Client: The target is a DUF1934 family protein from a Mollicutes bacterium.

Target sequence: MSKIQINSILKTSNEVIKKEFMGIIIDNKIIYDEDKIKVTILLNKDQLKMKRETSDYCISFAFSNNCTSKCVYNVKKPNMVIYLNVETKCLIIDDNRIIIEYDLYQEKELIESVMFELMYEVIR

Starting nanobody, numbered sequentially along the chain: EVQLAESGGGLVEPGGSLRLSCAASGRLGGILFRGWGRQAPGKQRELVATITNADETGYVDSVKGRFTISRDNAKNTVYLQMNSLKPEDTAVYYCNAIRLRHLLNPEESWGQGTQVTVSS

This is the structural model for those sequences.
Amino acid sequence: MSKIQINSILKTSNEVIKKEFMGIIIDNKIIYDEDKIKVTILLNKDQLKMKRETSDYCISFAFSNNCTSKCVYNVKKPNMVIYLNVETKCLIIDDNRIIIEYDLYQEKELIESVMFELMYEVIR
Amino acid sequence: EVQLAESGGGLVEPGGSLRLSCAASGRLGGILFRGWGRQAPGKQRELVATITNADETGYVDSVKGRFTISRDNAKNTVYLQMNSLKPEDTAVYYCNAIRLRHLLNPEESWGQGTQVTVSS
Repeated sequence: MSKIQINSILKTSNEVIKKEFMGIIIDNKIIYDEDKIKVTILLNKDQLKMKRETSDYCISFAFSNNCTSKCVYNVKKPNMVIYLNVETKCLIIDDNRIIIEYDLYQEKELIESVMFELMYEVIR
Repeated sequence: EVQLAESGGGLVEPGGSLRLSCAASGRLGGILFRGWGRQAPGKQRELVATITNADETGYVDSVKGRFTISRDNAKNTVYLQMNSLKPEDTAVYYCNAIRLRHLLNPEESWGQGTQVTVSS
């Protein structure tokens, strides 16, 4: 288990959001808090899974190059599950950098195109 | 942004019925679900009913079987049919929308509220 400094950039059609966090890395898993949101990222060679969880919701993604996948949005009260479609345009996983470009659909409607970059450094 | 306007609240006797309406305007694309919450005096606001774009509904146990959420897409309006009302249903009722701009930061919107009072 190692402590890490995280810098993230989220770009959408109308926004660029930059944030800094402190987190941990355990094997192939990154965990950090973004305010009240617990973020868990599981890294594999060609796939990235991300969970974003609050007391009210849990959102789960899987990203893999040239794949369409389901995003699972779980509302905790009342208990309800919503499925969204994610089209991964680009997934790059380097030693200290993750880049994800994806399109998000609800049914057949394009909701948003997103670029997400996460850079992290181990802290002694 | 989404603007939400509730109507249909009022005073009703136990066992009675009310129908709440919530019209949505503004930026409506990307709404995941609409819903109704309520806040009784001295309590936290709670979601009680939800509906998705696929007409899938969710209810908390305390209203299940008595309340029905529905929608009219042509009017961008959701409804809450409240039957068999009890004094414990007395609350300010708020309509709700969750709009997903991207999966990392969902946008929650609430209306101004409409009072429902159930008293003998």

Consultant: All the structures and binding effects discussed here are computed, not measured.

Client: What does Pro106Gly do in the binder's CDR3?

Consultant: It is predicted to bind worse. Proline rests against target Tyr73, whereas glycine only grazes that ring and target Tyr57. Losing proline's nonpolar surface and backbone stiffness probably both cost something. The starting design remains the parent.

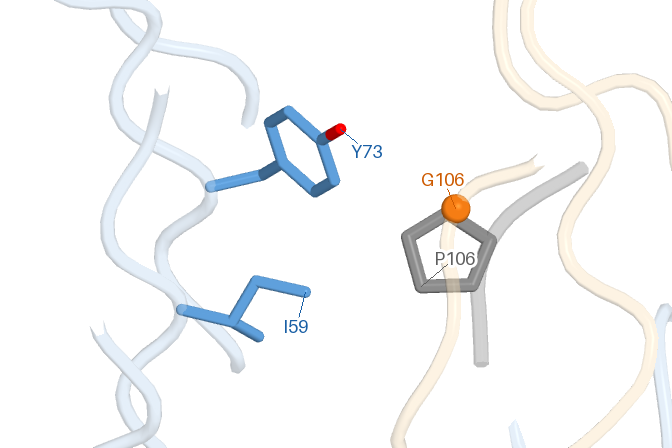
Pro106Gly beside target Ile59 and Tyr73, with the old side chain in gray, the new in orange and the target's residues in blue. These views use one predicted model apiece and draw its polar contacts as dashes; the discussion ignores those that don't recur across predictions.

Client: And Leu103Ile, in the same loop?

Consultant: This candidate is more likely to bind, by the model, and becomes the parent. Leucine only brushes target Arg52 and Tyr102. Isoleucine settles against target Met50, Phe61, Phe63, Tyr102 and Phe116, with backbone hydrogen bonds to Arg52 and Tyr102. Binder His102 also gains contact with target Val114. The two side chains are the same size, so branching nearer the backbone seems to be what seats the loop in this hydrophobic pocket.

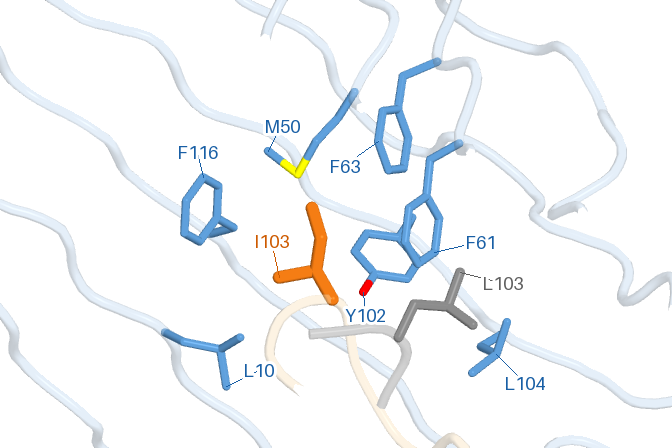
Leu103Ile among target Met50, Phe61, Phe63, Tyr102 and Phe116.

Client: What about Tyr59Val in CDR2 with Arg101His in CDR3?

Consultant: The pair is expected to reduce affinity. Valine gives up tyrosine's faint touch on target Pro78. Histidine, shorter than arginine and mostly uncharged, loses the parent's salt bridge to target Glu112. Binder Ile103 also loses target Met50 and its hydrogen bond to Arg52. The missing charge is a plausible cause, though the mutations cannot be separated.

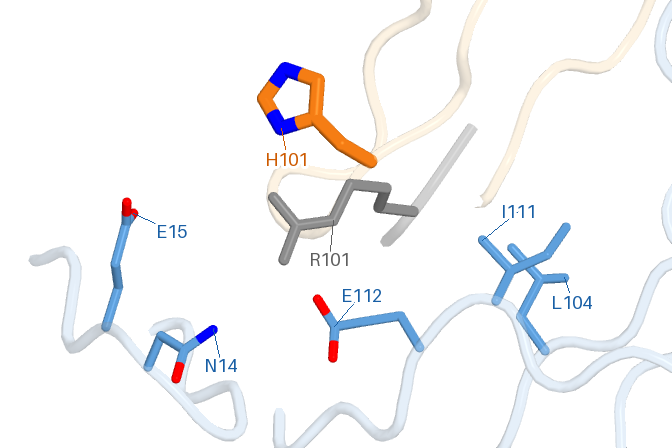
Arg101His near target Glu15 and Glu112.

Client: How does Ile31Val in CDR1 fare with Arg101Thr?

Consultant: Binding is predicted to be worse. Short, neutral threonine cannot keep the salt bridge to target Glu112, and position 31 loses its backbone hydrogen bond to target Gln106. Valine has the same backbone groups, so the loop has presumably moved. Binder His102 also comes away from target Leu10 and Val114.

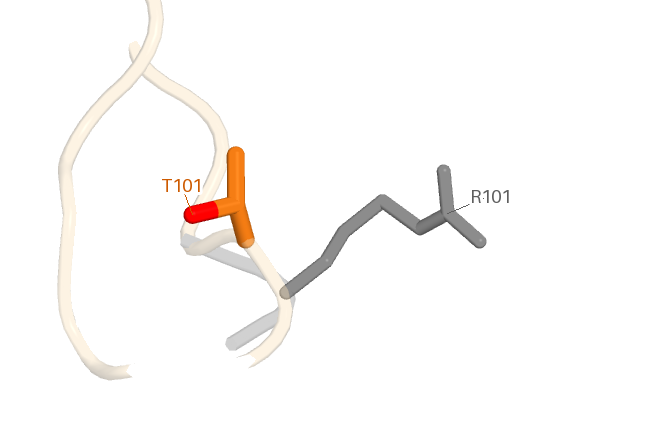
Arg101Thr, with the old binder laid onto the new pose and no target residue close enough to draw.

Client: Suppose Ile31Ala is combined with His102Arg in CDR3?

Consultant: By the model, that candidate is less likely to bind. Arginine forms a salt bridge with target Glu15 and lies against Ile17, but abandons histidine's contacts with target Leu10 and Val114. Alanine loses the backbone bond to target Gln106. The whole pose shifts, and the new charge pair apparently does not make up for the lost contacts.

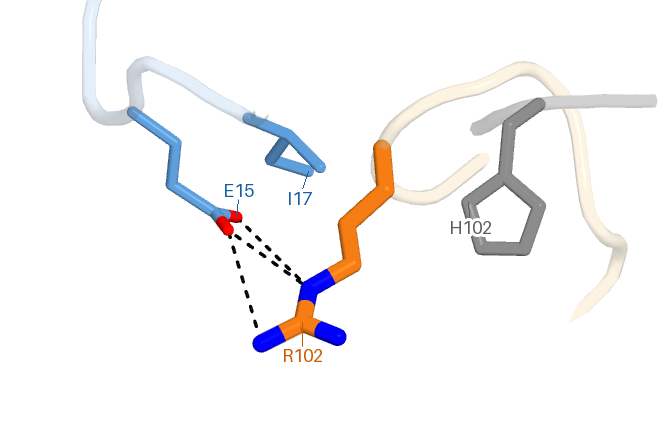
His102Arg by target Glu15 and Ile17, with the old binder laid onto the new pose.

Client: What happens with Gly30Leu in CDR1?

Consultant: It is expected to reduce affinity. Glycine hardly reaches target Ile111, while leucine presses on both Ile111 and Gln106. Over in CDR3, however, His102 loses target Val114, and Ile103 loses target Met50 and its bond to Arg52. Added bulk in one loop may unseat another, so a local gain can be a net loss.

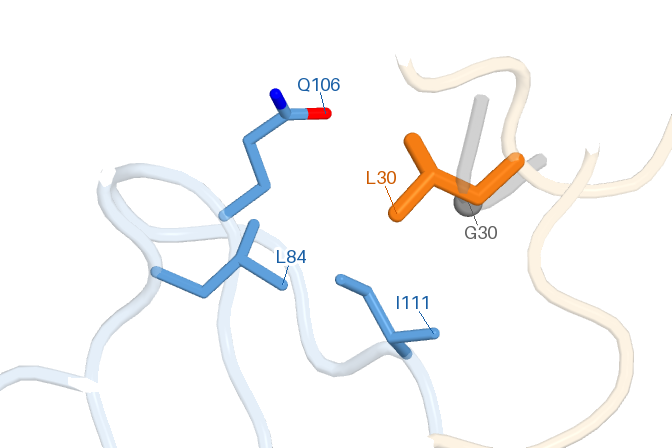
Gly30Leu near target Leu84, Gln106 and Ile111.

Client: And Tyr59Arg with Leu100Ile in CDR3?

Consultant: Predicted binding is about the same, so the parent stays. Arginine skims target Pro78 just as tyrosine does. Position 100 swaps target Leu84 for Tyr73, plausibly an even trade of hydrophobic partners, while binder His102 loses target Val114.

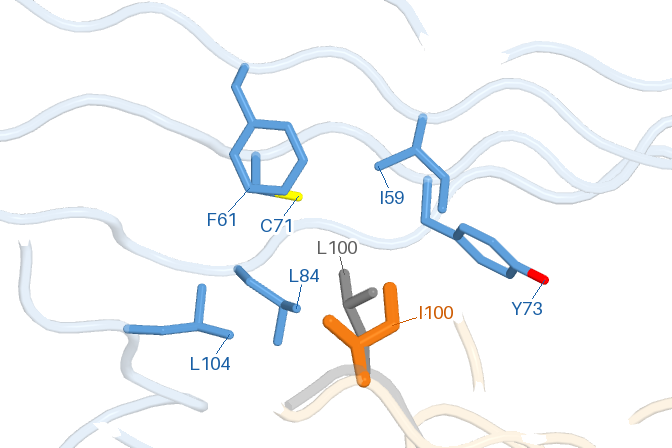
Leu100Ile near target Tyr73, Leu84 and Leu104.

Client: What comes of Arg101Phe with Ile103Trp?

Consultant: This candidate is predicted to bind worse. Phenylalanine loses the salt bridge to target Glu112 and finds no lasting partner. Tryptophan leaves the pocket around target Met50, Phe61 and Phe63, forfeits both backbone hydrogen bonds, and makes only glancing contacts, including target Thr12 and Val114. It is probably too large for the space isoleucine fills.

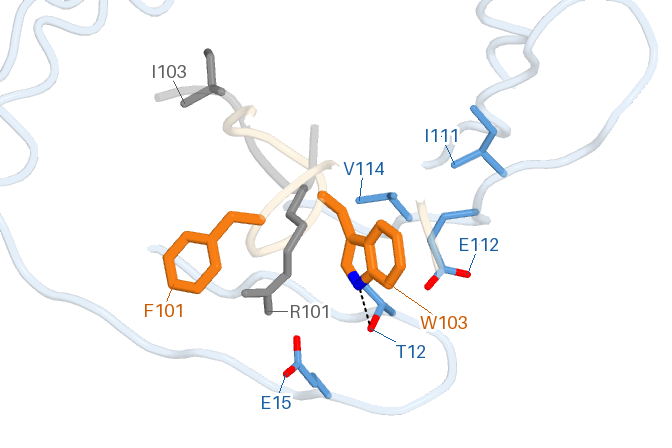
Ile103Trp and Arg101Phe near target Thr12, Glu15, Glu112 and Val114, with the old binder laid onto the new pose.

Client: How about Asn53Arg and Gly58Asp, both in CDR2?

Consultant: Together they make binding less likely, by the model. Arginine leans on target Gln106 without asparagine's hydrogen bond, and aspartate loses glycine's light contact with target Pro78 and Met80, nonpolar neighbours that offer a charge little. In CDR3, His102 gains a hydrogen bond to target Glu15 and Leu104 meets target Phe61, but Ile103 loses target Met50 and its bond to Arg52.

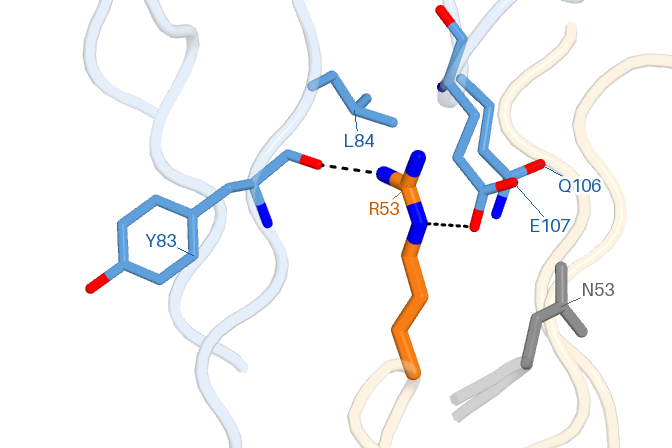
Asn53Arg near target Gln106 and Glu107.

Client: What of Leu32Tyr in CDR1 with Asn105Phe in CDR3?

Consultant: They are expected to reduce affinity sharply, and the candidate has no reliably predicted position on the target. In the parent, Leu32 nestles among target Tyr73, Ile82 and Leu84, while Asn105 touches target Ile37 and hydrogen-bonds to Arg52. Either new ring might crowd its site, but there are no dependable contacts to say which.

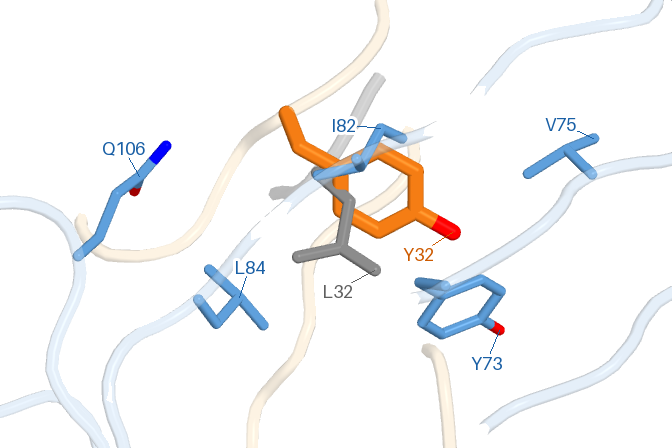
Leu32Tyr near target Tyr73, Ile82 and Leu84.

Client: And Thr50His in CDR2 with Ile103Pro?

Consultant: The prediction is for worse binding. Histidine keeps target Met80 but loses Pro78. Proline touches target Leu104 and Val114 instead of filling the pocket, and both backbone hydrogen bonds disappear. Its ring restricts the backbone and leaves no amide hydrogen to donate, which probably suits this site poorly.

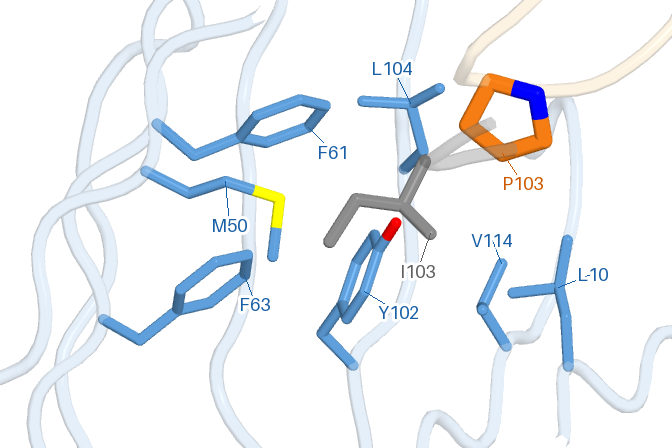
Ile103Pro near target Met50, Phe61, Leu104 and Val114.

Client: What does Thr52Asn in CDR2 do alongside Asn105Ala?

Consultant: The pair is expected to enhance affinity, and this candidate becomes the parent. The contacts do not explain why. Asn52 keeps target Met80 but loses Ile82. Ala105 gives up the hydrogen bond to target Arg52 and only grazes that residue, Ile37 and Tyr57. Binder Asn53 also loses its bond to target Gln106. Neither mutation can take the credit alone, but those two hydrogen bonds appear dispensable.

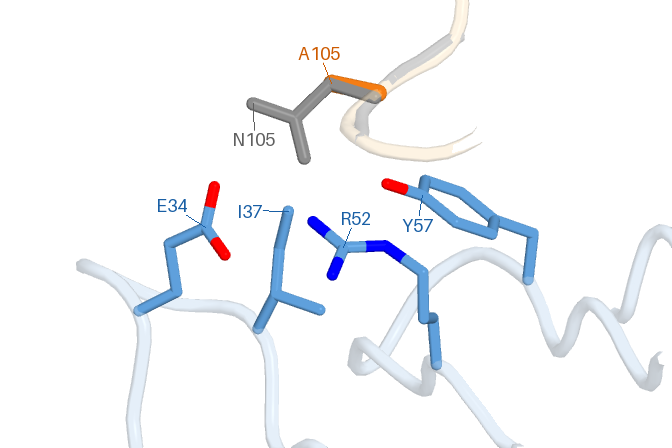
Asn105Ala near target Ile37, Arg52 and Tyr57.

Client: What if that parent takes Gly30Leu and His102Arg together?

Consultant: It becomes far less likely to bind, by the model, and no trustworthy arrangement of the complex emerges. The parent's Gly30 sits lightly by target Gln106 and Ile111, and its His102 rests on target Leu10. Enlarging both may disturb two loops at once, though no new contacts can be read.

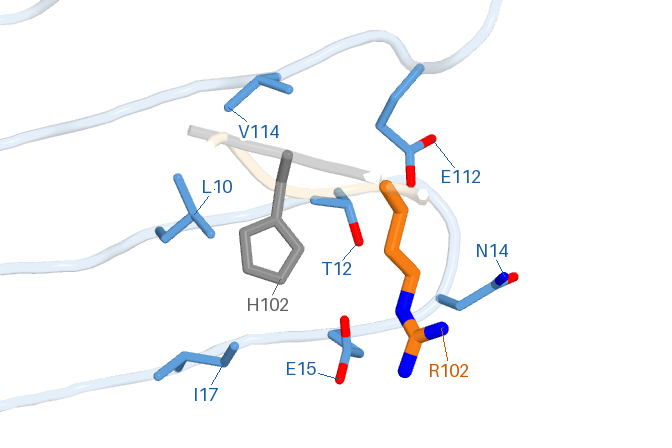
His102Arg near target Leu10, Glu15 and Val114, with the variant laid onto the earlier design's pose.

Client: How about Gly29His in CDR1 with Ile98Val in CDR3?

Consultant: This candidate is predicted to bind far better and is the new parent. Glycine scarcely meets target Glu109. Histidine hydrogen-bonds to it and to the backbone of target Leu110, and lies against Glu109 and Ile111. Its ring offers both polar nitrogens and a flat face, suiting this mixed surface. Position 98 only brushes target Tyr73 before and after, and binder Leu104 stops packing against target Arg52. The contacts point to histidine, although no candidate isolates it.

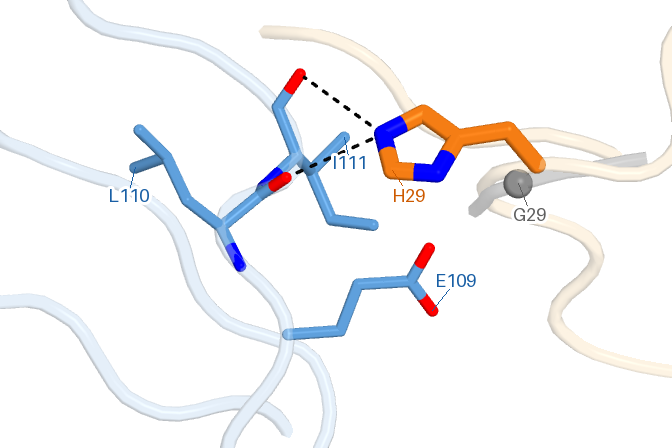
Gly29His beside target Glu109, Leu110 and Ile111.

Client: And Gly30Leu with Asn52Asp?

Consultant: Affinity is expected to fall. Leucine gains packing against target Ile111, and aspartate trades target Met80 for Ile82, putting a charge against a nonpolar side chain. Meanwhile binder Ile31 loses its bond to target Gln106, Leu32 loses target Ile82, and Leu100 loses target Leu104. Bulk at position 30 again seems to disturb other contacts, though aspartate may contribute.

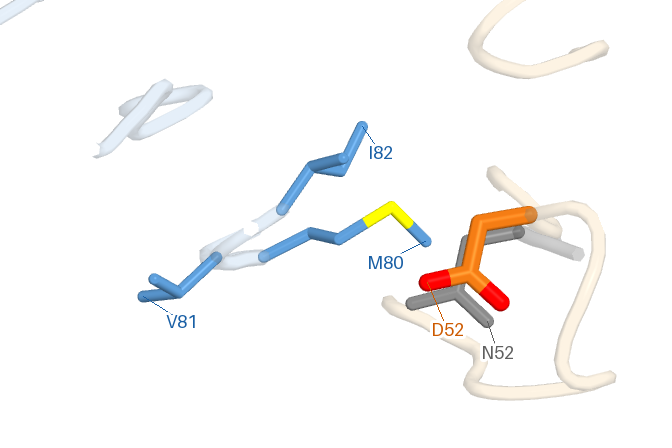
Asn52Asp near target Met80, Val81 and Ile82.

Client: What about His102Arg with Leu104Ile in CDR3?

Consultant: Predicted binding is much worse. Arginine again leaves target Leu10 and Val114 for Ile17 and a salt bridge with Glu15. Isoleucine keeps target Leu10 and the backbone bond to Arg52, but packs against Arg52 in place of Ile17. Binder Ile31, Leu32 and Ile103 lose target Gln106, Ile82 and Met50 respectively, suggesting that the disruption spreads beyond the mutated sites.

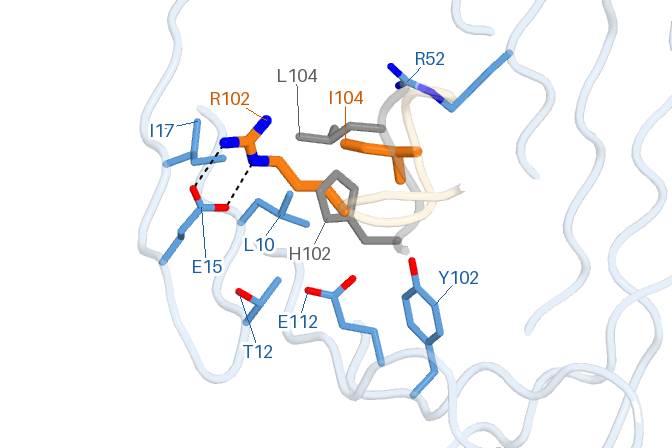
His102Arg and Leu104Ile near target Leu10, Glu15, Ile17 and Arg52.

Client: And Arg101His with His102Arg?

Consultant: That swap is far less likely to bind, by the model. In this parent, Arg101 pairs with target Glu15, whereas His101 makes no steady contact. Arg102 takes over the salt bridge and touches target Thr12, but loses Leu10 and Val114. Binder Ile31, Leu32 and Ile103 suffer the same losses as in the previous candidate. Keeping the charge pair seems insufficient when moving it costs the surrounding packing.

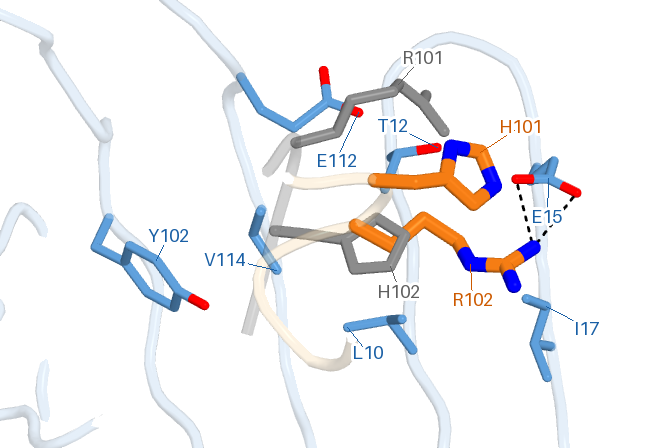
His102Arg and Arg101His near target Leu10, Thr12, Glu15 and Val114.

Client: Which design comes out best overall?

Consultant: The one carrying Gly29His, Thr52Asn, Ile98Val, Leu103Ile and Asn105Ala. It is predicted to bind far better than the start, with a confidently modelled interface.

Its sequence: EVQLAESGGGLVEPGGSLRLSCAASGRLHGILFRGWGRQAPGKQRELVATINNADETGYVDSVKGRFTISRDNAKNTVYLQMNSLKPEDTAVYYCNAVRLRHILAPEESWGQGTQVTVSS

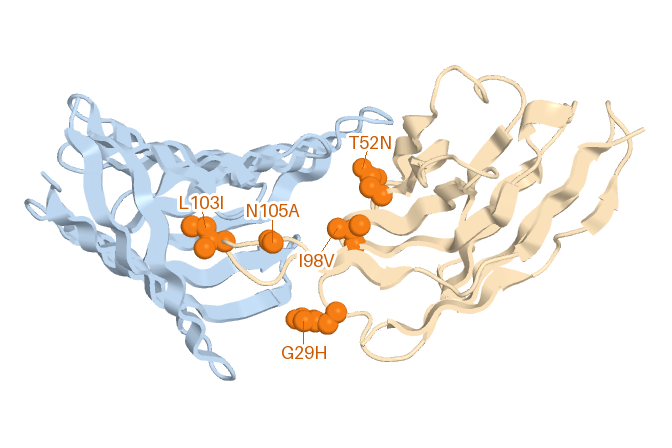
The whole final complex, with the target in pale blue, the binder in pale orange and side chains that differ from the start as orange spheres.

Client: So what does this target want from a binder?

Consultant: The predictions favor a closely fitted CDR3. Isoleucine at 103 fills the pocket of target Met50, Phe61, Phe63 and Phe116, with backbone bonds to Arg52 and Tyr102. Around it, they favor arginine at 101 for target Glu15 or Glu112, histidine at 102 against target Leu10 and Val114, leucine at 104 against target Leu10 and Ile17, and proline at 106 against target Tyr73. Position 100 seems to accept leucine or isoleucine.

In CDR1, they favor histidine at 29 for target Glu109 to Ile111, glycine at 30, and the backbone bond from Ile31 to target Gln106. Hydrophobic Leu32 and Phe33 cover the patch around target Tyr73 and Ile82. In CDR2, modest, uncharged side chains at 50 and 52 meet target Met80.

The predictions disfavor leucine at 30 and glycine at 106. From paired mutations, and so less certainly, they also argue against removing Arg101, placing arginine at 102, putting tryptophan or proline at 103, and adding aromatic rings at 32 and 105 together. Above all, avoid buying a new contact at the cost of those that seat the loops.